The target was a carrier domain-containing protein from a Myxococcales bacterium, possibly just one domain of it: MNHTAEHIERLLLKEIADVCPELSASELRVDASLTADLGLDSLCLTSLFSMIKREIGAIELSSWFIRASNSGIDTIASLAEHLACAAQRRAA

The starting design was a 67-residue helical minibinder: SDEAWSRLQDAATLALAGEMDPDELHRFISELQSRGLTSRERFEALLRLAERKGVDVEPFREAARRQ

This is the structural model for those sequences.
Amino acid sequence: MNHTAEHIERLLLKEIADVCPELSASELRVDASLTADLGLDSLCLTSLFSMIKREIGAIELSSWFIRASNSGIDTIASLAEHLACAAQRRAA
Amino acid sequence: SDEAWSRLQDAATLALAGEMDPDELHRFISELQSRGLTSRERFEALLRLAERKGVDVEPFREAARRQ
Repeated sequence: MNHTAEHIERLLLKEIADVCPELSASELRVDASLTADLGLDSLCLTSLFSMIKREIGAIELSSWFIRASNSGIDTIASLAEHLACAAQRRAA
Repeated sequence: SDEAWSRLQDAATLALAGEMDPDELHRFISELQSRGLTSRERFEALLRLAERKGVDVEPFREAARRQ
């Protein structure tokens, strides 16, 4: 299956809405930081990353998360791009 | 800060999600949250679990030293 960043963004938005139903549609922006803007806690992150493992594969995310959250770029869009690139490397 | 420790907790959770059953991890995190621990204490507990699961924990230790 071909995992584009746009497709992955839709999967992430859907899953985040499911695990954090208190978030409004206006808060679920692809440029929103997972931690600083959306406030995802460890339980929500566990659920989100379980979906990623099921749908995309076992992709190492901890190093990305440390760097991205320290720089304020731990956004849905950035995560989707990282996952798309990682999925492409595996298919090659 | 408490936010920085929460980010490290989340990163350790991500590393563990690749190494253990998600339901088991969810229960472990829920148990830690029920204990009234600080974010740092929760991170340290997750880090000990991650080390036991064979995760390379040195990047987390380096990040923690910067706090």

The site was largely helical. Binder helix 1 lay against a hydrophobic patch formed by target Leu45, Phe49, Leu61, Phe65 and Ile66, while helix 2 covered target Ser42, Leu43, Thr46 and Ser50. All structures and outcomes described here were computed, not measured. Each variant was made from the best design up to that point, called the parent, and every replacement was in the binder.

The variant p.Leu25Tyr/p.His26Phe scored below the parent. Binder Leu25 and His26, on helix 2, had rested on target Thr46 and Leu43, respectively, and the variant could not be placed reliably. Two larger rings may have crowded this face.

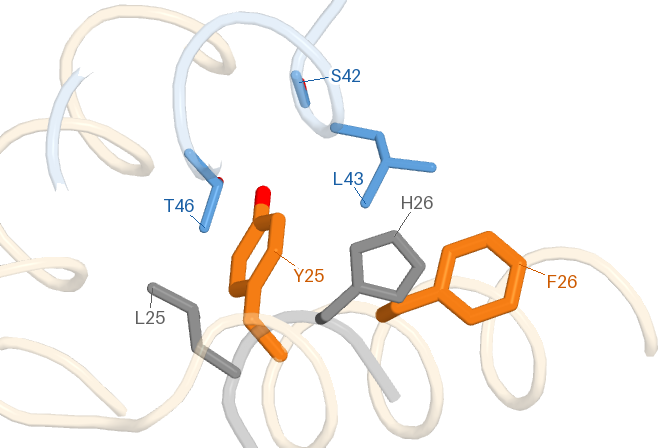
The replacements p.Leu25Tyr/p.His26Phe, with old side chains in gray, new ones in orange, and target Ser42, Leu43 and Thr46 in blue. In every panel, a dashed line is a polar contact in that particular model; the text follows the consensus of the predictions, so the two can differ.

The pair p.Arg7Phe/p.Leu25Arg was predicted to be damaging. In the parent, Arg7 on helix 1 met target Ser69, and Leu25 met target Thr46. No convincing complex emerged once their charged and hydrophobic characters were exchanged, so the contacts gave no explanation.

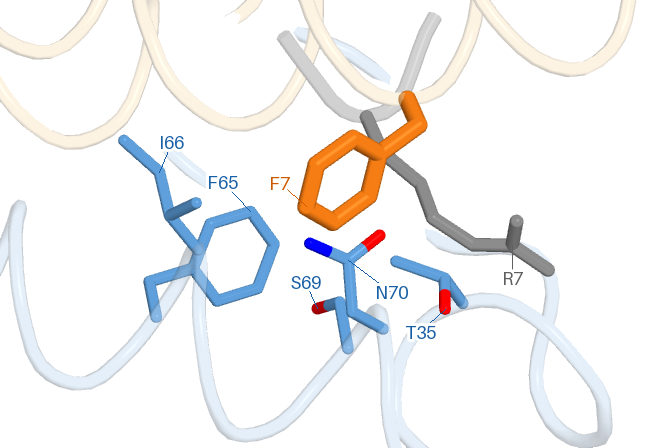
The replacement p.Arg7Phe near target Phe65, Ile66, Ser69 and Asn70.

With p.Leu14Ala/p.His26Met, the design was predicted to bind more tightly, and it became the parent. On helix 1, Ala14 kept leucine's contacts with target Phe49, Leu61 and Ser62, gave up Phe65, and added a backbone hydrogen bond to target Lys53. Binder residue 26 shifted from target Leu43 to Thr46, and helix 2 lost some other packing on target Ser42 and Leu43. The smaller alanine may have let helix 1 settle closer, though either replacement could have supplied the gain.

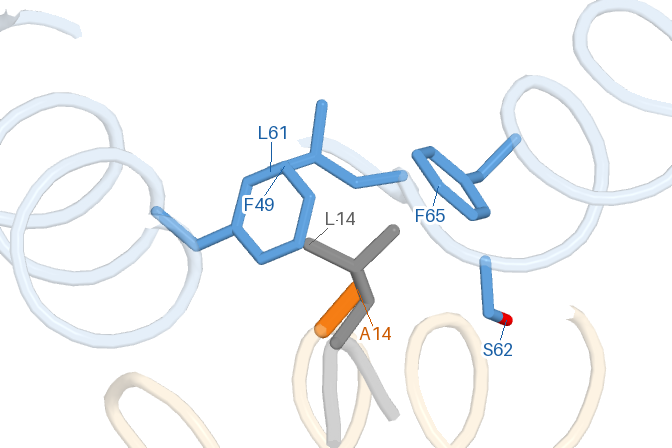
The replacement p.Leu14Ala against target Phe49, Leu61, Ser62 and Phe65.

On its own, p.Gly18Arg was predicted to be advantageous and was carried forward. Glycine, near the end of helix 1, had only grazed target Lys53. Arginine made a backbone hydrogen bond with that lysine, hydrogen-bonded to the backbone of target Ala58, and lay along Ala58 and Glu60. A long, positive side chain plausibly suited this target loop, with its available backbone and acidic residue. Elsewhere, binder Met20 took over Ala14's bond to target Lys53, and binder Asp10 lost its bond to target Ser42.

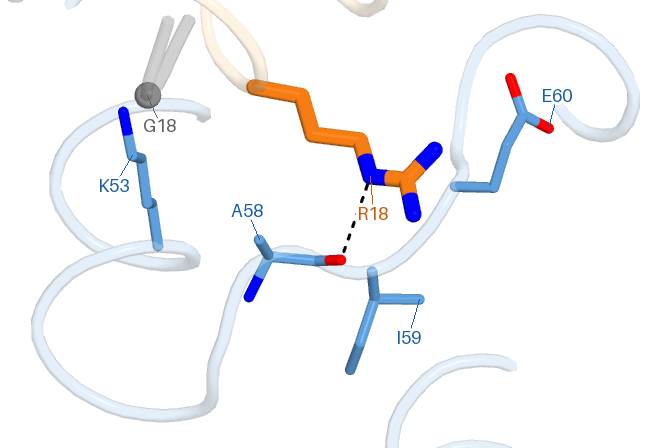
The replacement p.Gly18Arg beside target Lys53, Ala58, Ile59 and Glu60.

The variant p.Arg7Thr/p.Met26Thr scored far below the parent. Binder Arg7 had touched target Ser69 and hydrogen-bonded to Asn70, while binder Met26 had covered target Thr46 and Ser47. The binder now sat differently, with its Thr7 on target Phe49 and Ser50 and its Thr26 just brushing target Ile66. Shortening both side chains perhaps removed the contacts that set its orientation.

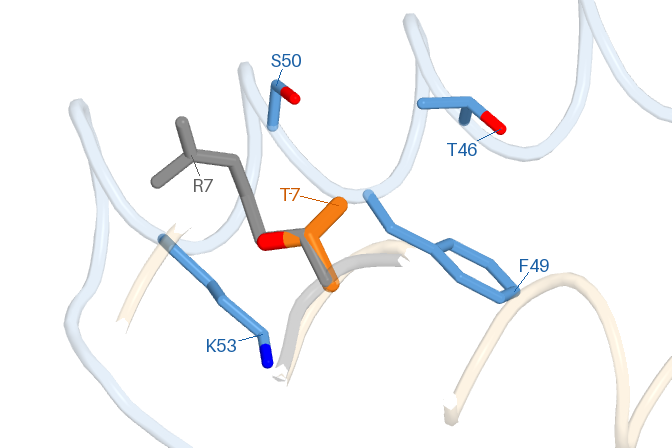
The replacement p.Arg7Thr near target Thr46, Phe49, Ser50 and Lys53, with the old binder overlaid on the new pose.

The combination p.Ile29Val/p.Ala63Glu was expected to help, and both replacements were kept. Val29 on helix 2 retained target Ser42 and Leu43 but no longer reached Thr46. On helix 4, Glu63 reached target Ile66, where alanine had made no lasting contact. That added reach may have mattered, but the pair left the credit unresolved.

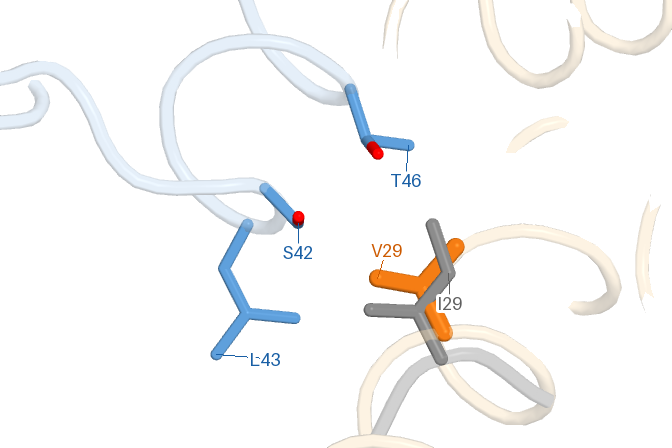
The replacement p.Ile29Val beside target Ser42, Leu43 and Thr46.

By the model, p.Arg7Gln/p.Thr13Tyr was much less likely to bind. The parent's Arg7 had bonded to target Asn70, and its Thr13, midway along helix 1, had fitted against target Thr46 and Phe49. The variant found no dependable arrangement, perhaps because glutamine fell short or tyrosine was too bulky.

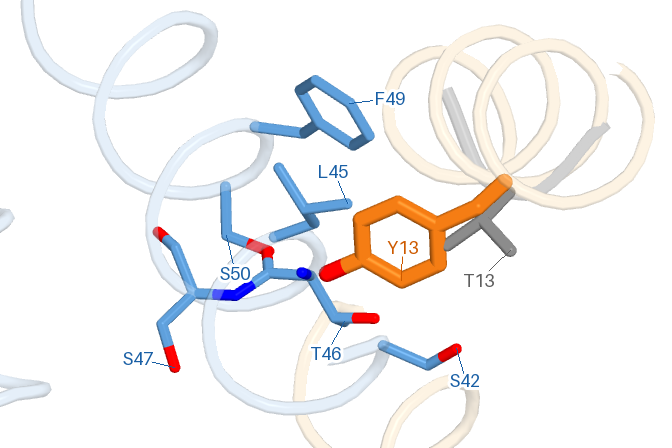
The replacement p.Thr13Tyr, overlaid on the parent's pose, near target Ser42, Thr46 and Phe49.

The replacements p.Ala14Asp/p.Ala17Gly were predicted to be severely damaging. Both helix 1 alanines had touched target Phe49, and Ala17 had made a backbone hydrogen bond to target Lys53. The binder's placement became uncertain. Burying a carboxylate against hydrophobic residues is costly and glycine loosens helices, so either could have contributed.

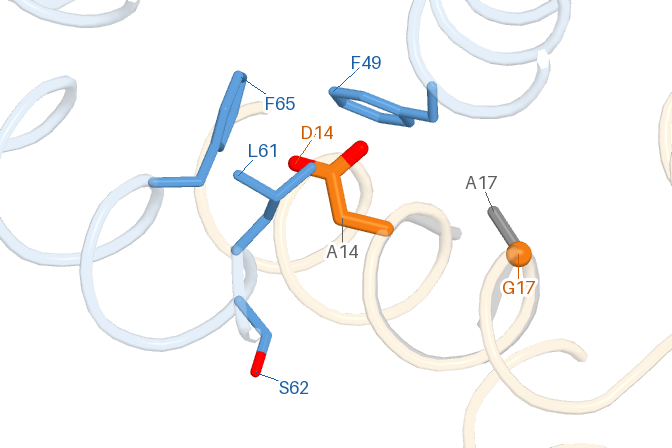
The replacements p.Ala14Asp/p.Ala17Gly, overlaid on the parent's pose, near target Phe49, Leu61, Ser62 and Phe65.

For p.Ala14His/p.Pro22Arg, the prediction was much weaker binding. Binder Ala14 had nestled against target Phe49 and Leu61, and binder Pro22, at the start of helix 2, against target Ser50. No well-defined complex remained, suggesting that at least one spot was ill suited to a larger, polar side chain.

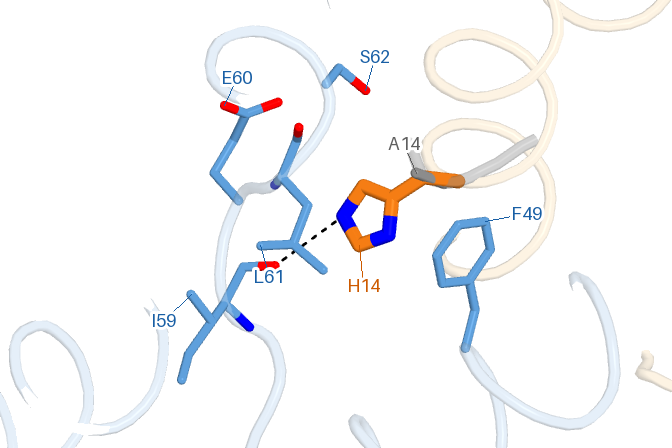
The replacement p.Ala14His among target Phe49, Ile59, Leu61 and Ser62.

The single replacement p.Glu19His was expected to hurt badly. Binder Glu19, at the end of helix 1, had scarcely touched target Lys53, yet the variant had no reliable placement. Direct contacts did not explain this, although a longer-range attraction to the lysine may have been lost.

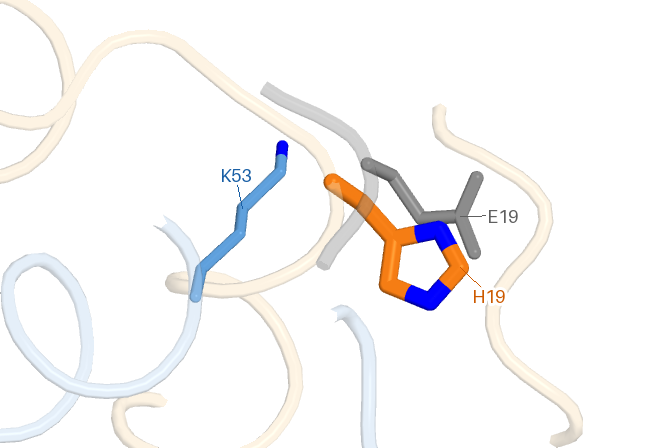
The replacement p.Glu19His near target Lys53.

The variant p.Arg7Lys/p.Arg18Glu scored far below the parent. Binder Lys7 hydrogen-bonded to the backbone of target Ser69 instead of to Asn70. Binder Glu18 kept the bond to target Lys53, but traded the backbone of target Ala58 for that of Ile59 and stopped packing against Ile59 and Glu60. Repulsion from target Glu60 was one plausible cause, and the lost Asn70 bond another.

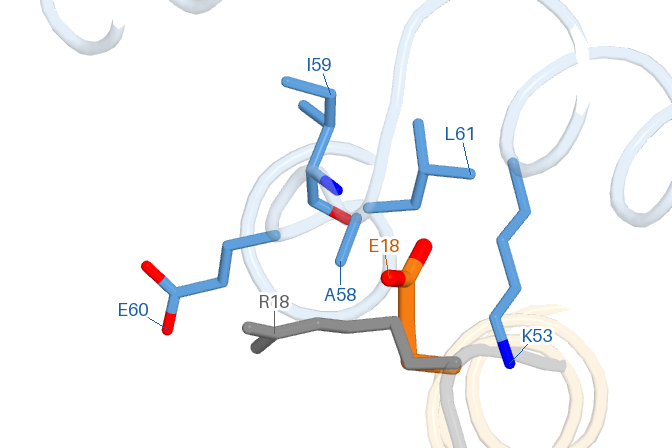
The replacement p.Arg18Glu beside target Lys53, Ala58, Ile59 and Glu60.

With p.Ala17Gly/p.Glu63Asp, the design was predicted to bind far more weakly. Binder Ala17 had engaged target Phe49 and Lys53, and binder Glu63 had reached target Ile66. Neither shortened residue held a steady contact, and the binder changed position. Each had lost only one carbon, which suggested little slack at one or both sites.

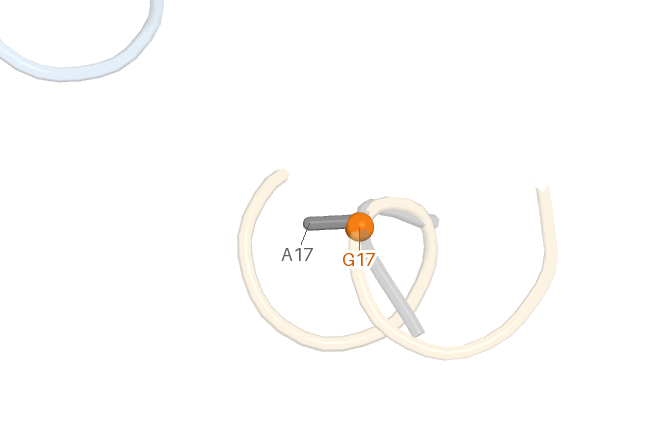
The replacement p.Ala17Gly, with the old binder overlaid on the new pose and no target residue near enough to draw.

The pair p.Ala11Leu/p.Val29Ile was predicted to be highly damaging. Ala11 on helix 1 had sat against target Ser62 and Ile66, and binder Val29 against target Ser42 and Leu43. The variant could not be positioned with confidence. Because earlier parents had accommodated Ile29, crowding by Leu11 seemed the likelier cause.

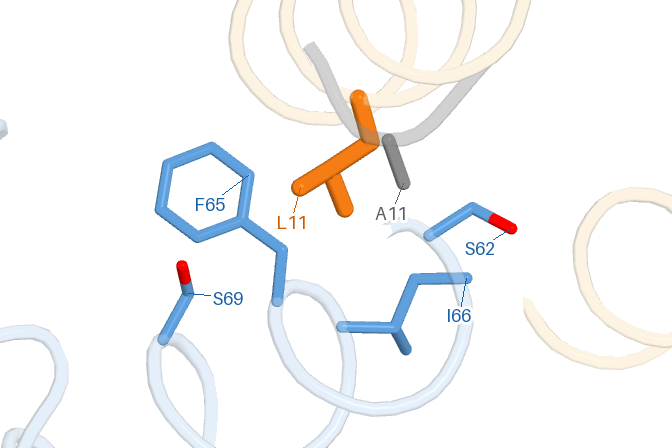
The replacement p.Ala11Leu near target Ser62, Phe65, Ile66 and Ser69.

The variant p.Asp10Ile/p.Thr13Ile scored above the parent and took its place. Binder Ile10 kept aspartate's contacts with target Leu45 and Phe65 and added Phe49, while binder Ile13 kept target Thr46 and Phe49 and added Ser42. A hydrogen bond to that serine passed from binder Gln9 to Gln33. Together, the isoleucines probably matched helix 1 to the hydrophobic patch better than the polar residues had.

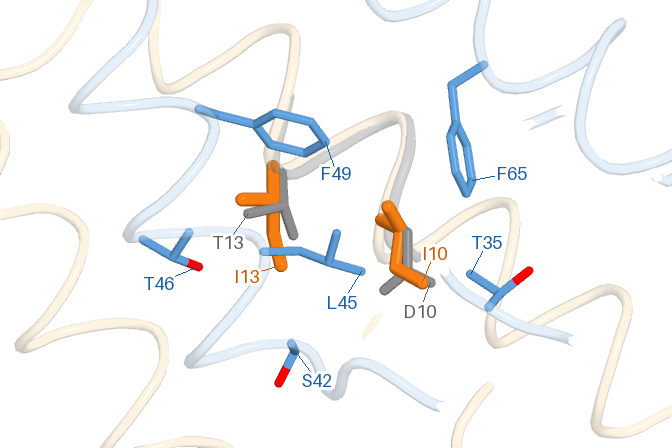
The replacements p.Asp10Ile/p.Thr13Ile against target Ser42, Leu45, Thr46, Phe49 and Phe65.

By the model, p.Ala11Met/p.Glu19Arg was far less likely to bind. Binder Met11 kept alanine's contact with target Ile66, added Phe65 and made a backbone hydrogen bond to Ser62. Binder Arg19, like the glutamate, only skimmed target Lys53. These contacts did not account for the drop, which may have reflected bulk at 11 or charge reversal at 19.

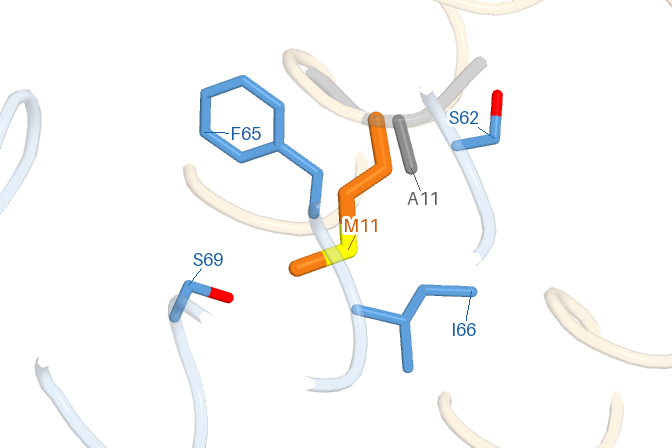
The replacement p.Ala11Met beside target Ser62, Phe65, Ile66 and Ser69.

The combination p.Ala14Leu/p.Glu63His was expected to hurt. The binder's restored Leu14 regained target Phe65, and its His63 touched target Ile66 as glutamate had. Despite some gains elsewhere, binder Ala11 lost target Ser62 and binder Ile13 lost target Phe49. Leucine may have propped its neighbours away from the surface, though histidine could also have been responsible.

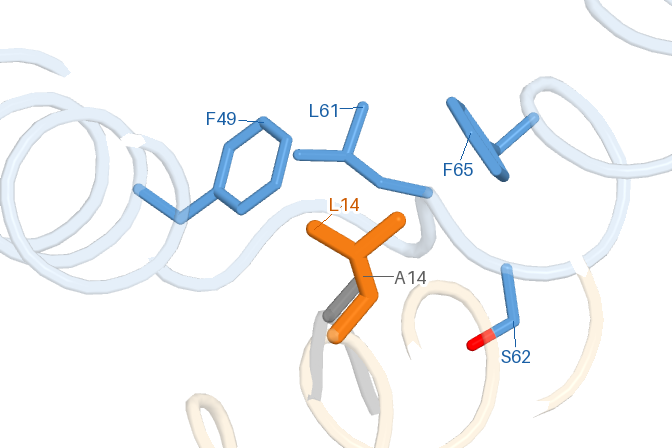
The replacement p.Ala14Leu against target Phe49, Leu61, Ser62 and Phe65.

For p.Ala11Asp/p.Glu19Gly, binding was predicted to be much weaker. Binder Ala11 had contacted target Ser62 and Ile66, and binder Glu19 had lain at the edge of target Lys53. No trustworthy complex appeared, possibly because one charge was pressed against isoleucine and another withdrawn from the lysine.

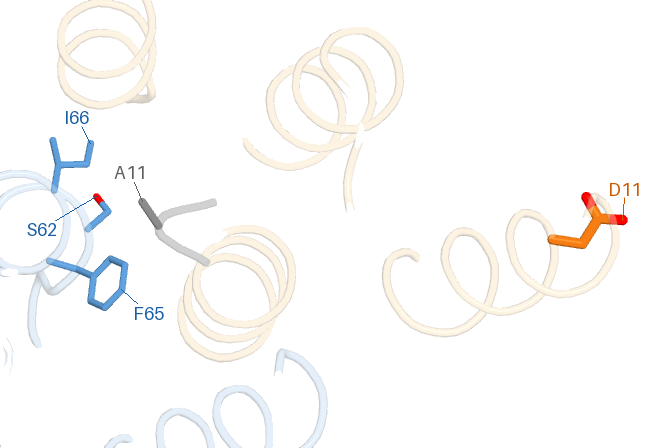
The replacement p.Ala11Asp, overlaid on the parent's pose, near target Ser62, Phe65 and Ile66.

Alone, p.Arg7Tyr scored below the parent. Tyrosine preserved arginine's contact with target Ser69 and hydrogen bond to Asn70, and also reached Thr35 and Ile66. However, binder Ala14, Arg18 and Gln33 lost interactions with target Ser62, Ile59 and Ser42, respectively. Extra local packing apparently came at the expense of the wider fit.

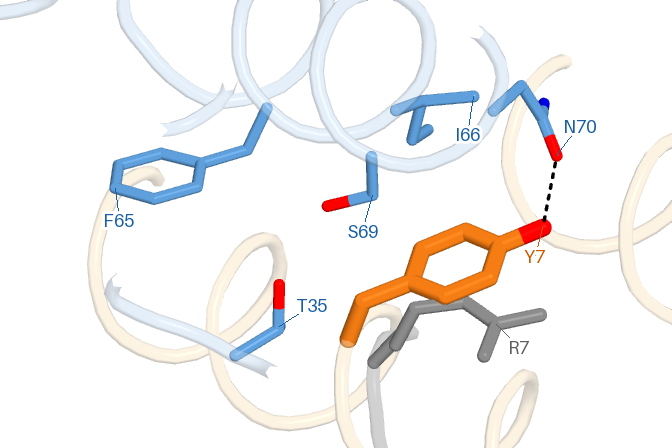
The replacement p.Arg7Tyr among target Thr35, Ile66, Ser69 and Asn70.

The pair p.Ser30Arg/p.Gln33Arg was predicted to be advantageous and was adopted. On helix 2, Arg30 lay against target Leu43, which serine had hardly reached. Binder Arg33 kept glutamine's hydrogen bond to target Ser42 and contact with Leu43, and added a salt bridge to target Asp41. These gains seemingly outweighed the loss of binder Ile13's contact with target Phe49 and binder Ala17's bond to target Lys53.

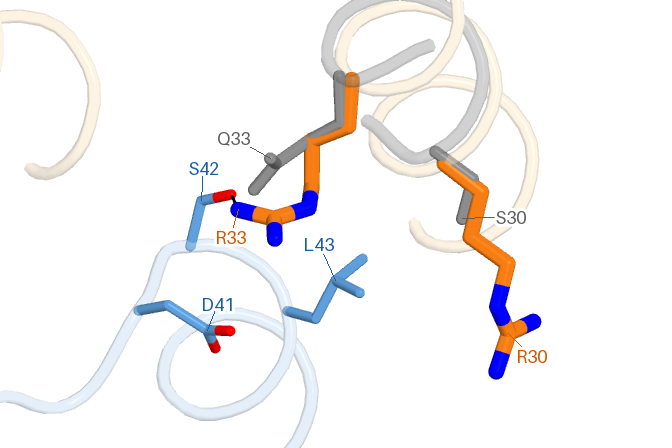
The replacements p.Ser30Arg/p.Gln33Arg beside target Asp41, Ser42 and Leu43.

That variant was the best design overall: SDEAWSRLQIAAIAALAREMDPDELMRFVRELRSRGLTSRERFEALLRLAERKGVDVEPFREEARRQ

It carried p.Asp10Ile/p.Thr13Ile/p.Leu14Ala/p.Gly18Arg/p.His26Met/p.Ile29Val/p.Ser30Arg/p.Gln33Arg/p.Ala63Glu, scored far above the starting design, and had a confidently predicted interface.

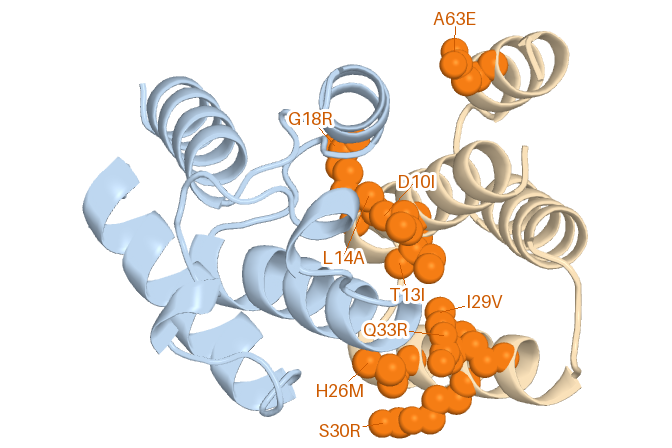
The final complex, with the target in pale blue, the binder in pale orange, and side chains that differ from the start as orange spheres.

The predictions favored a close-fitting hydrophobic face on binder helix 1: isoleucines at 10 and 13 over target Leu45, Thr46, Phe49 and Phe65, with small alanines at 11, 14 and 17. On helix 2, Pro22, Leu25, Met26 and Val29 supplied nonpolar cover from target Ser50 to Ser42. Around this core, the predictions favored arginines, at binder position 7 for target Asn70, at 18 for the target's Ala58 to Glu60 loop, and at 30 and 33 for target Leu43 and Asp41. Of the gains, only Arg18 was tested alone.

The clearest things to avoid were tyrosine at binder position 7 and histidine in place of the barely engaged Glu19. Paired variants also argued, less directly, against bulk or charge at 11 and 14, glycine at 17, an acid at 18, and tyrosine or arginine at 25.